Researcher: The target is an AMP-binding protein from Paraburkholderia sediminicola.

Target sequence: RVALPFEPVTVSIEAQARVRPDAIAVCCEGESLTYAQLDAWSNRIAHRLVALGVQRDERVGVSLERSCALAAALLGVLKAGGAYVPLDPSYPAGRLSAMIADAGVQRVVLQEPDPVFDGCEPV

Starting minibinder sequence: SSYLMDKLKELVIEAGISEEELEKRIEKLKKLAEKDPEKAQKEVEKIVESSDLSEAGKILLNLFLYPVVNYYAEKAKKN

A model of the two together, with the target as the first chain:
């Protein structure tokens, strides 16, 4: 672990949700989430991943456009102990298939069903 | 806990911003947040949008920088 050159942010995102629930935690092109909203959404994703049996450092695909949903999903994967794999939905299906195979992705956080992910468990 | 923020820092660096550049941006944000929290929040957005990161990288940077700004803004209020 590399030590930070400044005092590490000692207040975690979860602690921010308790202390500043209404403060903005993420903003993306006119949409935003407060810490309370981000914490709740990412926790739901994390709990689902845990219920599905995600393993520590298991690669979990995230196929969402840039959005607050993407932020919640990335954080949810981290909270579950997984290692996220970005699967940009704008990529051609052949490229996504190759990325899935190369990384060994078994589970994907999706916005909408897509045949390219038929071999993965949807989250 | 600090584990999540440490992990976010690692992912931001892996996404393509050097540790040195990230430290520079954090120091600028610290100073700005102490004087003008609203400007600091807008500066986060400028840093994210001007970065040469992927869309996922920009979200990671956004997630990392907002708590930093909020922390220093609150610390300054207590002084």

Modeller: Every structure here, and every gain, loss or lack of change in binding, is computed rather than measured.

Researcher: Suppose P37E is introduced into the binder. What happens to binding?

Modeller: It likely improves, and this variant becomes the baseline for further mutations. Neither proline nor glutamate at this helix 3 position keeps contact with the target, and binder Met5 loses target Val9, so the contacts don't explain the gain. Replacing proline, which lacks a backbone NH, may steady the helix.

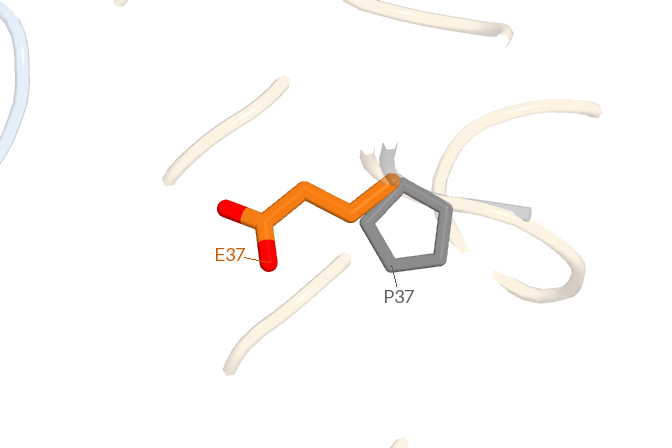
P37E is shown with the old binder overlaid on the new pose, the old side chain gray and the new orange; target residues, blue in other close-ups, are too distant to appear. Throughout, dashed lines are the polar contacts of just the one model drawn; the text follows the consensus of the predictions, so the two can differ.

Researcher: Does the E45Q variant represent an improvement in binding?

Modeller: No, predicted binding is neither better nor worse, so Glu45 stays. Both side chains rest against target Cys27 from helix 3, which suggests that this contact doesn't need a negative charge.

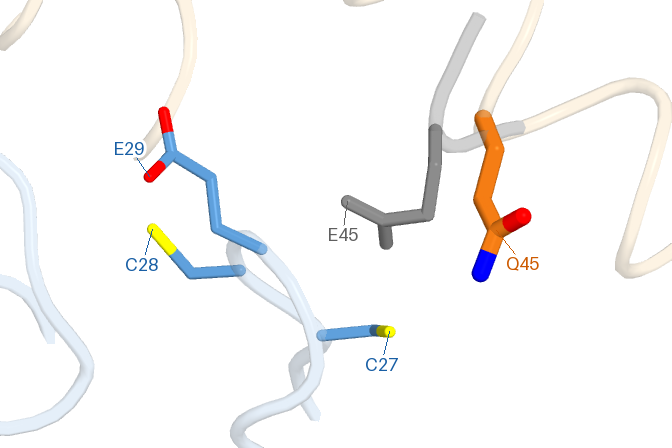
E45Q is shown with target Cys27, Cys28 and Glu29.

Researcher: Predict the consequence of Y3R/L8M/E49I for target engagement.

Modeller: Probably weaker engagement. In helix 1, position 3 stays off the target, while Met8 only grazes target Ile13, Leu75 and Leu78. In helix 3, Ile49 gives up glutamate's salt bridge to target Arg66. That is a plausible cost, though it can't be separated from the other mutations.

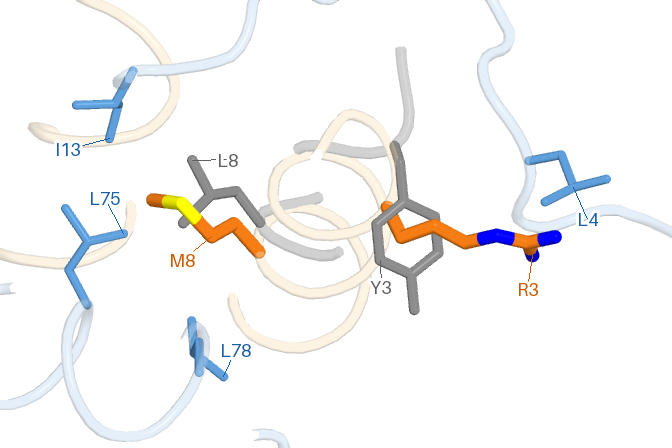
Y3R/L8M is shown near target Ile13, Leu75 and Leu78, with the old binder overlaid on the new pose.

Researcher: Does L4K/L60Y leave binding intact?

Modeller: No, it is predicted to impair binding. Binder Leu4 in helix 1 lies against target Ile13, whereas lysine merely brushes target Ser12. In helix 4, the larger Tyr60 manages only glancing contact with target Leu74, Leu78 and Tyr84. The binder seems to surrender hydrophobic packing for little return.

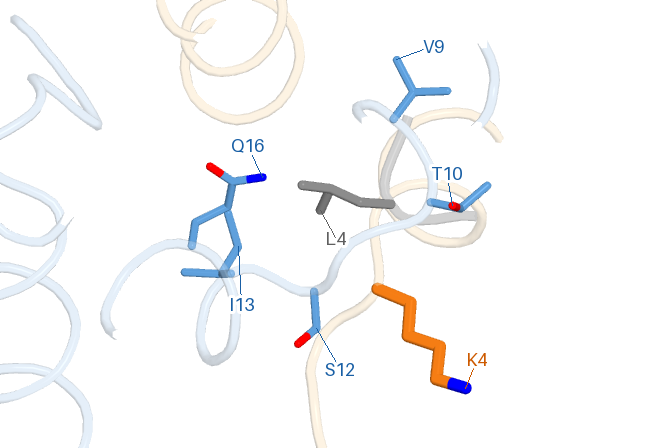
L4K is shown with target Val9, Ser12 and Ile13.

Researcher: Does E45L/I59L reduce the binder's affinity?

Modeller: Yes, predicted affinity falls. Leu45 has a looser hold on target Cys27. In helix 4, Leu59 keeps target Leu70 and Ala71 but loses Arg66 and Leu74. Isoleucine and leucine differ only in branching, so shape may matter in this hydrophobic patch.

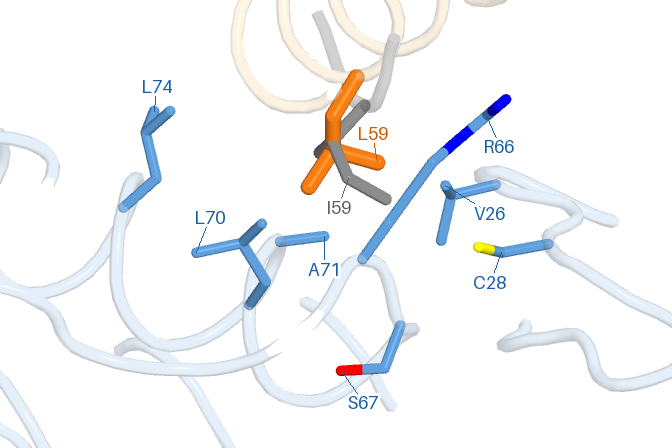
I59L is shown with target Arg66, Leu70, Ala71 and Leu74.

Researcher: Suppose N62Q/L65F goes into helix 4. What happens?

Modeller: Binding likely improves, making this the baseline. Like asparagine, Gln62 sits against target Val26 and hydrogen-bonds to the Cys27 backbone. Position 65 has no lasting target contact before or after. Nearby, binder Asn70 trades a bond to target Ile24's backbone for packing against Arg20, but the contacts offer no clear reason for the gain.

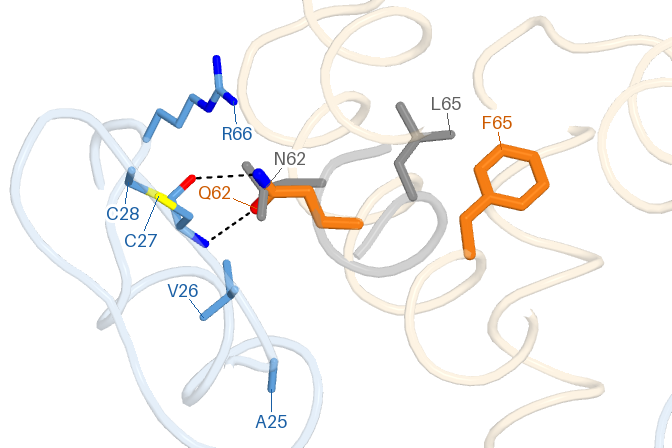
N62Q/L65F is shown with target Val26, Cys27 and Arg66.

Researcher: Is Q62D/Y66F an improvement?

Modeller: No, a predicted regression. Asp62 keeps the bond to target Cys27's backbone but loses the packing against Val26. Phe66, also in helix 4, meets target Ala25 as tyrosine does. The shorter, charged residue at 62 is the likelier cause, though that is an inference.

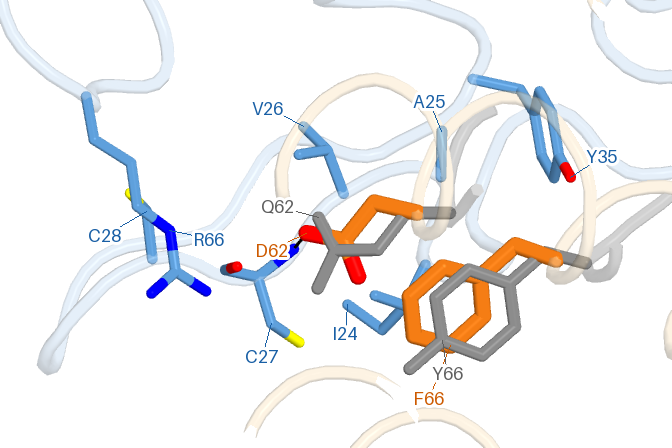
Q62D/Y66F is shown with target Ala25, Val26 and Cys27.

Researcher: What do you predict for target engagement with L11K/F64Q?

Modeller: Probably weaker engagement, with a shifted pose. In helix 1, Lys11 loses leucine's contacts with target Leu78 and Tyr84, and binder Leu4 leaves target Leu78 and Lys79. Gln64 in helix 4 sits more firmly against target Phe6, apparently without making up for the loosened helix 1.

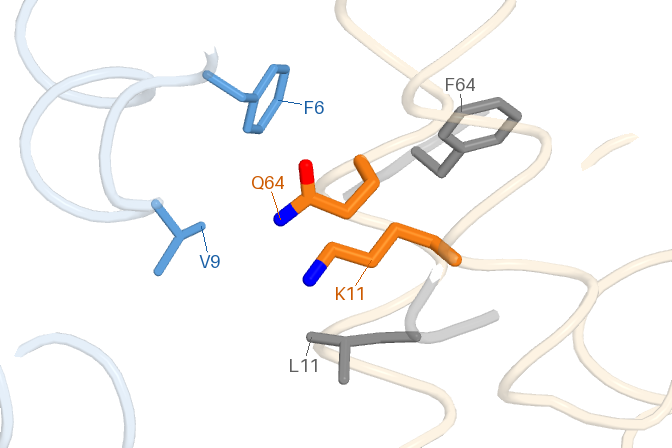
L11K/F64Q is shown near target Phe6 and Val9, with the old binder overlaid on the new pose.

Researcher: Does L11F/E55I leave binding intact?

Modeller: No, modelled binding suffers. Phe11 loses target Leu78 and only skims Tyr84. In helix 4, Ile55 touches target Glu65, Arg66, Leu70 and Asp88 but cannot form glutamate's salt bridge to Arg66. A hydrophobic side chain may be a poor match for such charged surroundings, even when it touches more of them.

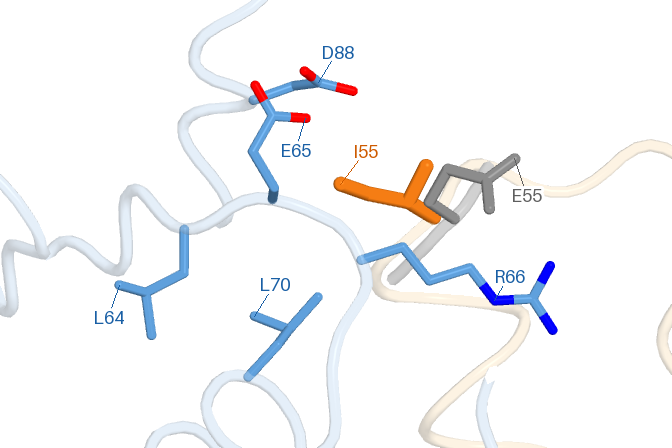
E55I is shown with target Glu65, Arg66, Leu70 and Asp88.

Researcher: Does E37A/Y66F reduce affinity?

Modeller: No, computed affinity is about the same, and the baseline stands. In that baseline, binder Glu37 now forms a salt bridge with target Arg20, which alanine removes. Phe66 still meets target Ala25. Both the bridge and tyrosine's hydroxyl look dispensable, unless their effects cancel.

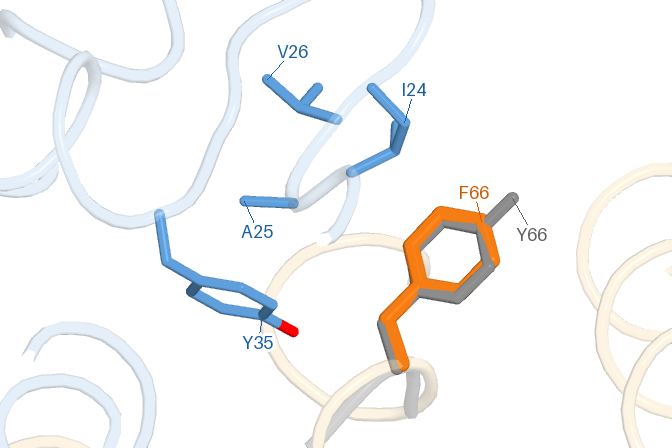
Y66F is shown with target Ile24, Ala25, Val26 and Tyr35.

Researcher: Suppose E37M is introduced alone. What happens to binding?

Modeller: It probably weakens sharply. The bridge to target Arg20 goes, but it also goes with alanine, so that alone is an unlikely explanation. Here the pose shifts: binder Leu11 leaves target Leu78 and Tyr84, and binder Leu4 leaves target Lys79. That displacement may be the cost, though why methionine prompts it is unclear.

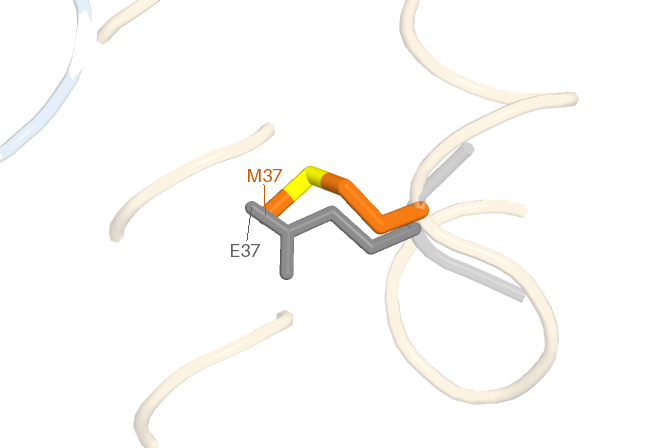
E37M is shown with the old binder overlaid on the new pose and no target residue near enough to draw.

Researcher: Does L60Q/F64V/N70K represent an improvement?

Modeller: No, a large predicted regression. Along helix 4, Gln60 swaps hydrophobic contact with target Leu74 for packing and a hydrogen bond with Tyr84, and Val64 loses a faint contact with target Phe6. Lys70 lies against target Arg20 and Ala23 without asparagine's hydrogen bonds to Gln16, Arg20 and Tyr35. Losing those bonds while placing a positive charge beside arginine could contribute.

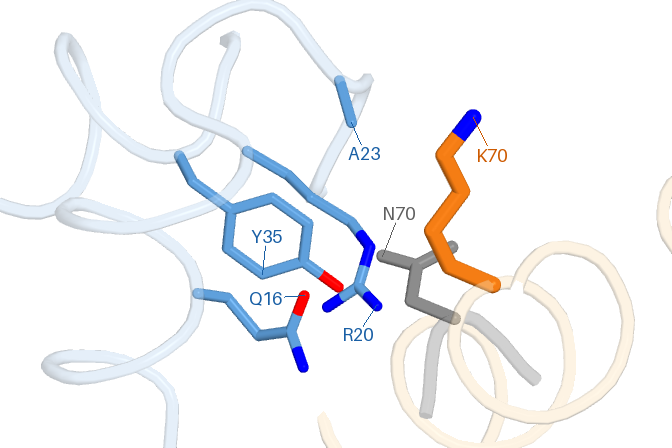
N70K is shown with target Gln16, Arg20, Ala23 and Tyr35.

Researcher: Predict the consequence of L4A/M5S/E49D.

Modeller: Probably weaker engagement. In helix 1, Ala4 loses target Glu14, Leu78 and Lys79, and Ser5 loses target Val11, just grazing Pro8. Asp49 keeps its charge but no longer bridges to target Arg66. Each side chain is shorter, so insufficient reach may be the common problem.

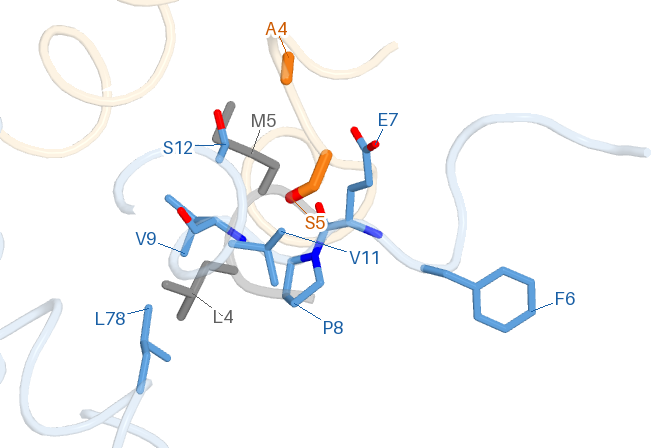
L4A/M5S is shown with target Pro8, Val11 and Leu78.

Researcher: Does Q41E/N70H leave binding intact?

Modeller: Yes, and predicted binding improves, so both mutations enter the baseline. Position 41 in helix 3 has no stable target contact either way. His70 gives up the hydrogen bonds to target Gln16 and Arg20 but keeps the one to Tyr35, and lies against both Arg20 and Tyr35. A polar ring may suit this spot by combining packing with hydrogen bonding, although its effect isn't isolated.

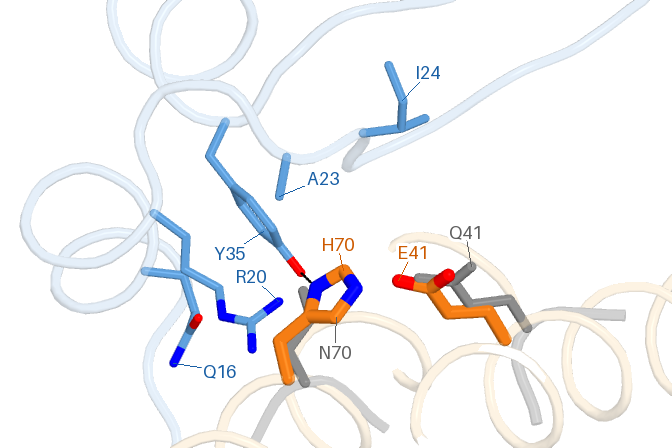
Q41E/N70H is shown with target Gln16, Arg20, Ile24 and Tyr35.

Researcher: Does K7A/Q62E reduce affinity?

Modeller: Yes, predicted affinity drops steeply. Yet Ala7 in helix 1 still meets target Leu78, and Glu62 retains target Val26 and the Cys27 backbone bond. Elsewhere, binder Met5 and Pro67 lose target Val11 and Tyr35, respectively. The mutated residues' contacts don't explain the drop, but both variants with an acid at 62 fare worse, hinting that negative charge is unwelcome there.

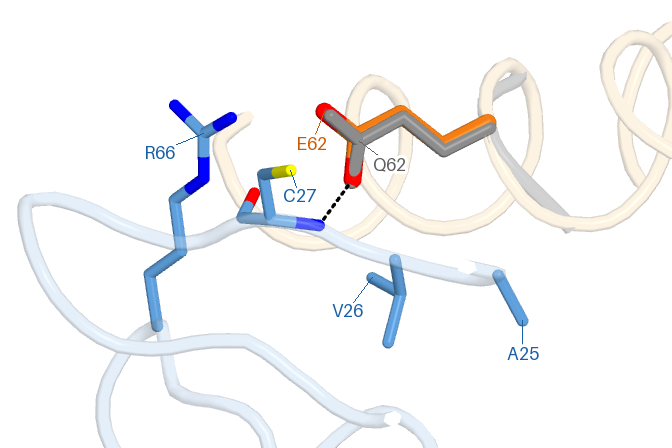
Q62E is shown with target Val26, Cys27 and Arg66.

Researcher: Suppose the binder takes L11K/L60A/Y66F. What happens?

Modeller: Binding likely improves, and this becomes the baseline. Lys11 gives up target Leu78 but lies along Tyr84 and hydrogen-bonds to its backbone. Ala60 releases target Leu74, which binder Ile59 picks up. Phe66 replaces tyrosine's glancing contacts with packing against target Ala25 and Val26, and its backbone bonds to target Tyr35. Since Lys11 finds no partner in L11K/F64Q, context seems to matter; perhaps the small Ala60 makes room.

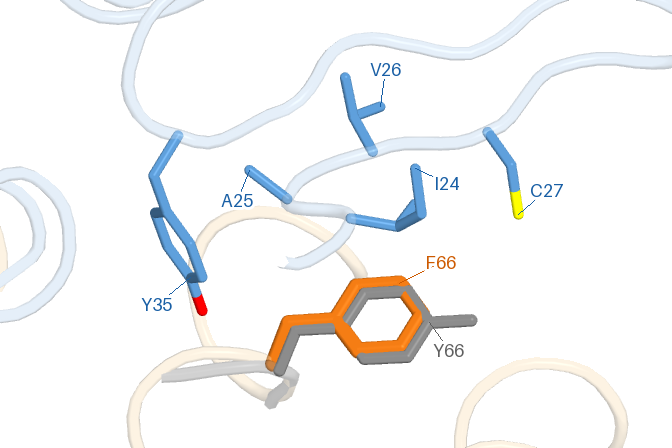
Y66F is shown with target Ala25, Val26 and Tyr35.

Researcher: Is S1G an improvement in binding?

Modeller: No, it is predicted to be about equal, so Ser1 stays. This residue at the binder's tip only brushes target Ser12 and Glu14, and glycine's loss of those contacts appears to cost little.

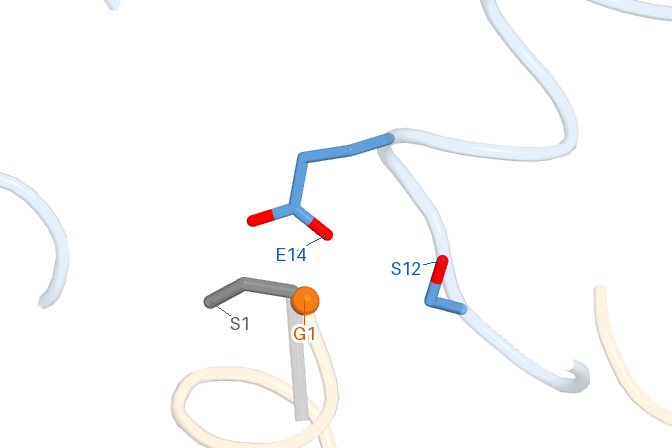
S1G is shown with target Ser12 and Glu14.

Researcher: Predict the effect of K11M/A60E on engagement.

Modeller: Probably weaker engagement. Met11, lacking lysine's amino group, loses both the backbone bond and the packing at target Tyr84. Glu60 now touches and hydrogen-bonds to that tyrosine, but the pose moves and binder Leu4 loses target Leu75, Leu78 and Lys79. The new bond seems a poor trade for helix 1's hold.

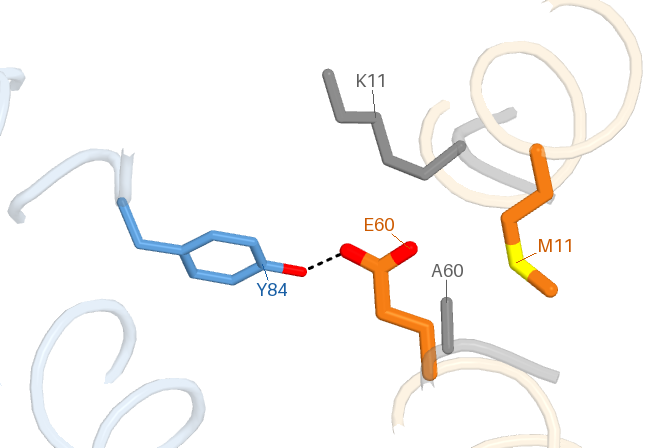
K11M/A60E is shown near target Tyr84, with the old binder overlaid on the new pose.

Researcher: Does I26V/V48A leave binding intact?

Modeller: Yes, and it is expected to improve it, so both are kept. Position 26 in helix 2 stays off the target, and Ala48 in helix 3 loses a faint contact with target Arg66. Binder Phe66 and His70 gain target Ile24, while other contacts lapse, including His70's with target Arg20. The smaller side chains may let the helices settle differently, but their own contacts don't explain the gain.

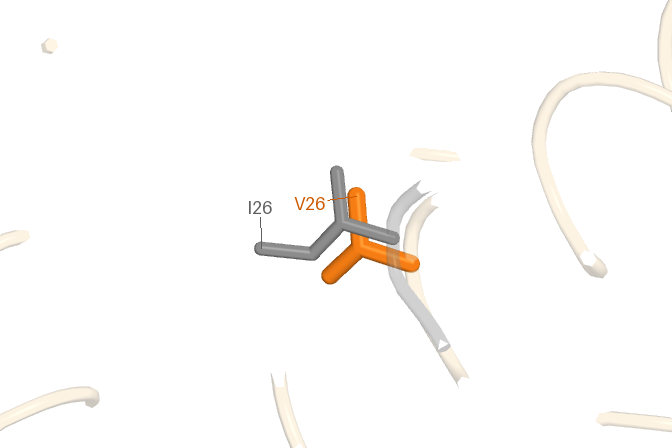
I26V is shown with no target residue close enough to be drawn.

Researcher: Which design is best overall?

Modeller: That last variant, which is predicted to bind far better than the start, with a confidently modelled interface. It carries L11K/I26V/P37E/Q41E/V48A/L60A/N62Q/L65F/Y66F/N70H.

Final sequence: SSYLMDKLKEKVIEAGISEEELEKRVEKLKKLAEKDEEKAEKEVEKIAESSDLSEAGKIALQLFFFPVVHYYAEKAKKN

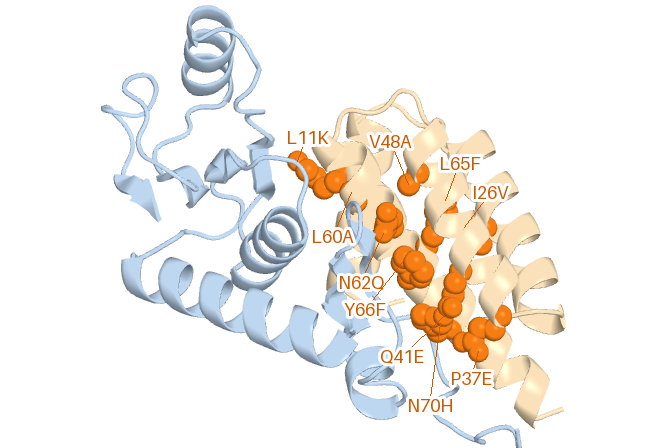
The final complex is shown with the target pale blue, the binder pale orange and side chains that differ from the start as orange spheres.

Researcher: What does this target want from a binder?

Modeller: The predictions favor an interface carried by helices 4 and 1, though most mutations come in groups, so individual preferences are inferred. Helix 4 supplies hydrophobic packing: Ile59 against target Val26, Ala71 and Leu74, Leu63 against target Leu38 and Ala71, and aromatic Phe66 along target Ile24 to Val26. It also supplies hydrogen bonds, from a neutral amide at 62 to target Cys27's backbone and from histidine at 70 to target Tyr35.

In helix 1, they favor sizeable hydrophobic residues, with Leu4 against target Leu75 and Leu78 and Met5 against target Val11 and Ile13. Lys11 reaches target Tyr84 in the company of Ala60 and Phe66. Around this packing, binder Glu49 and Glu55 pair with target Arg66, and binder Glu37 and Glu74 with target Arg20.

The predictions disfavor variants that shorten the side chains at binder positions 4 and 5, remove a salt bridge to target Arg66, or place an acid at binder position 62, lysine at 4 or 70, or methionine at 37. They also argue against gaining a local contact at the price of pulling helix 1 away from target Leu78 and Lys79.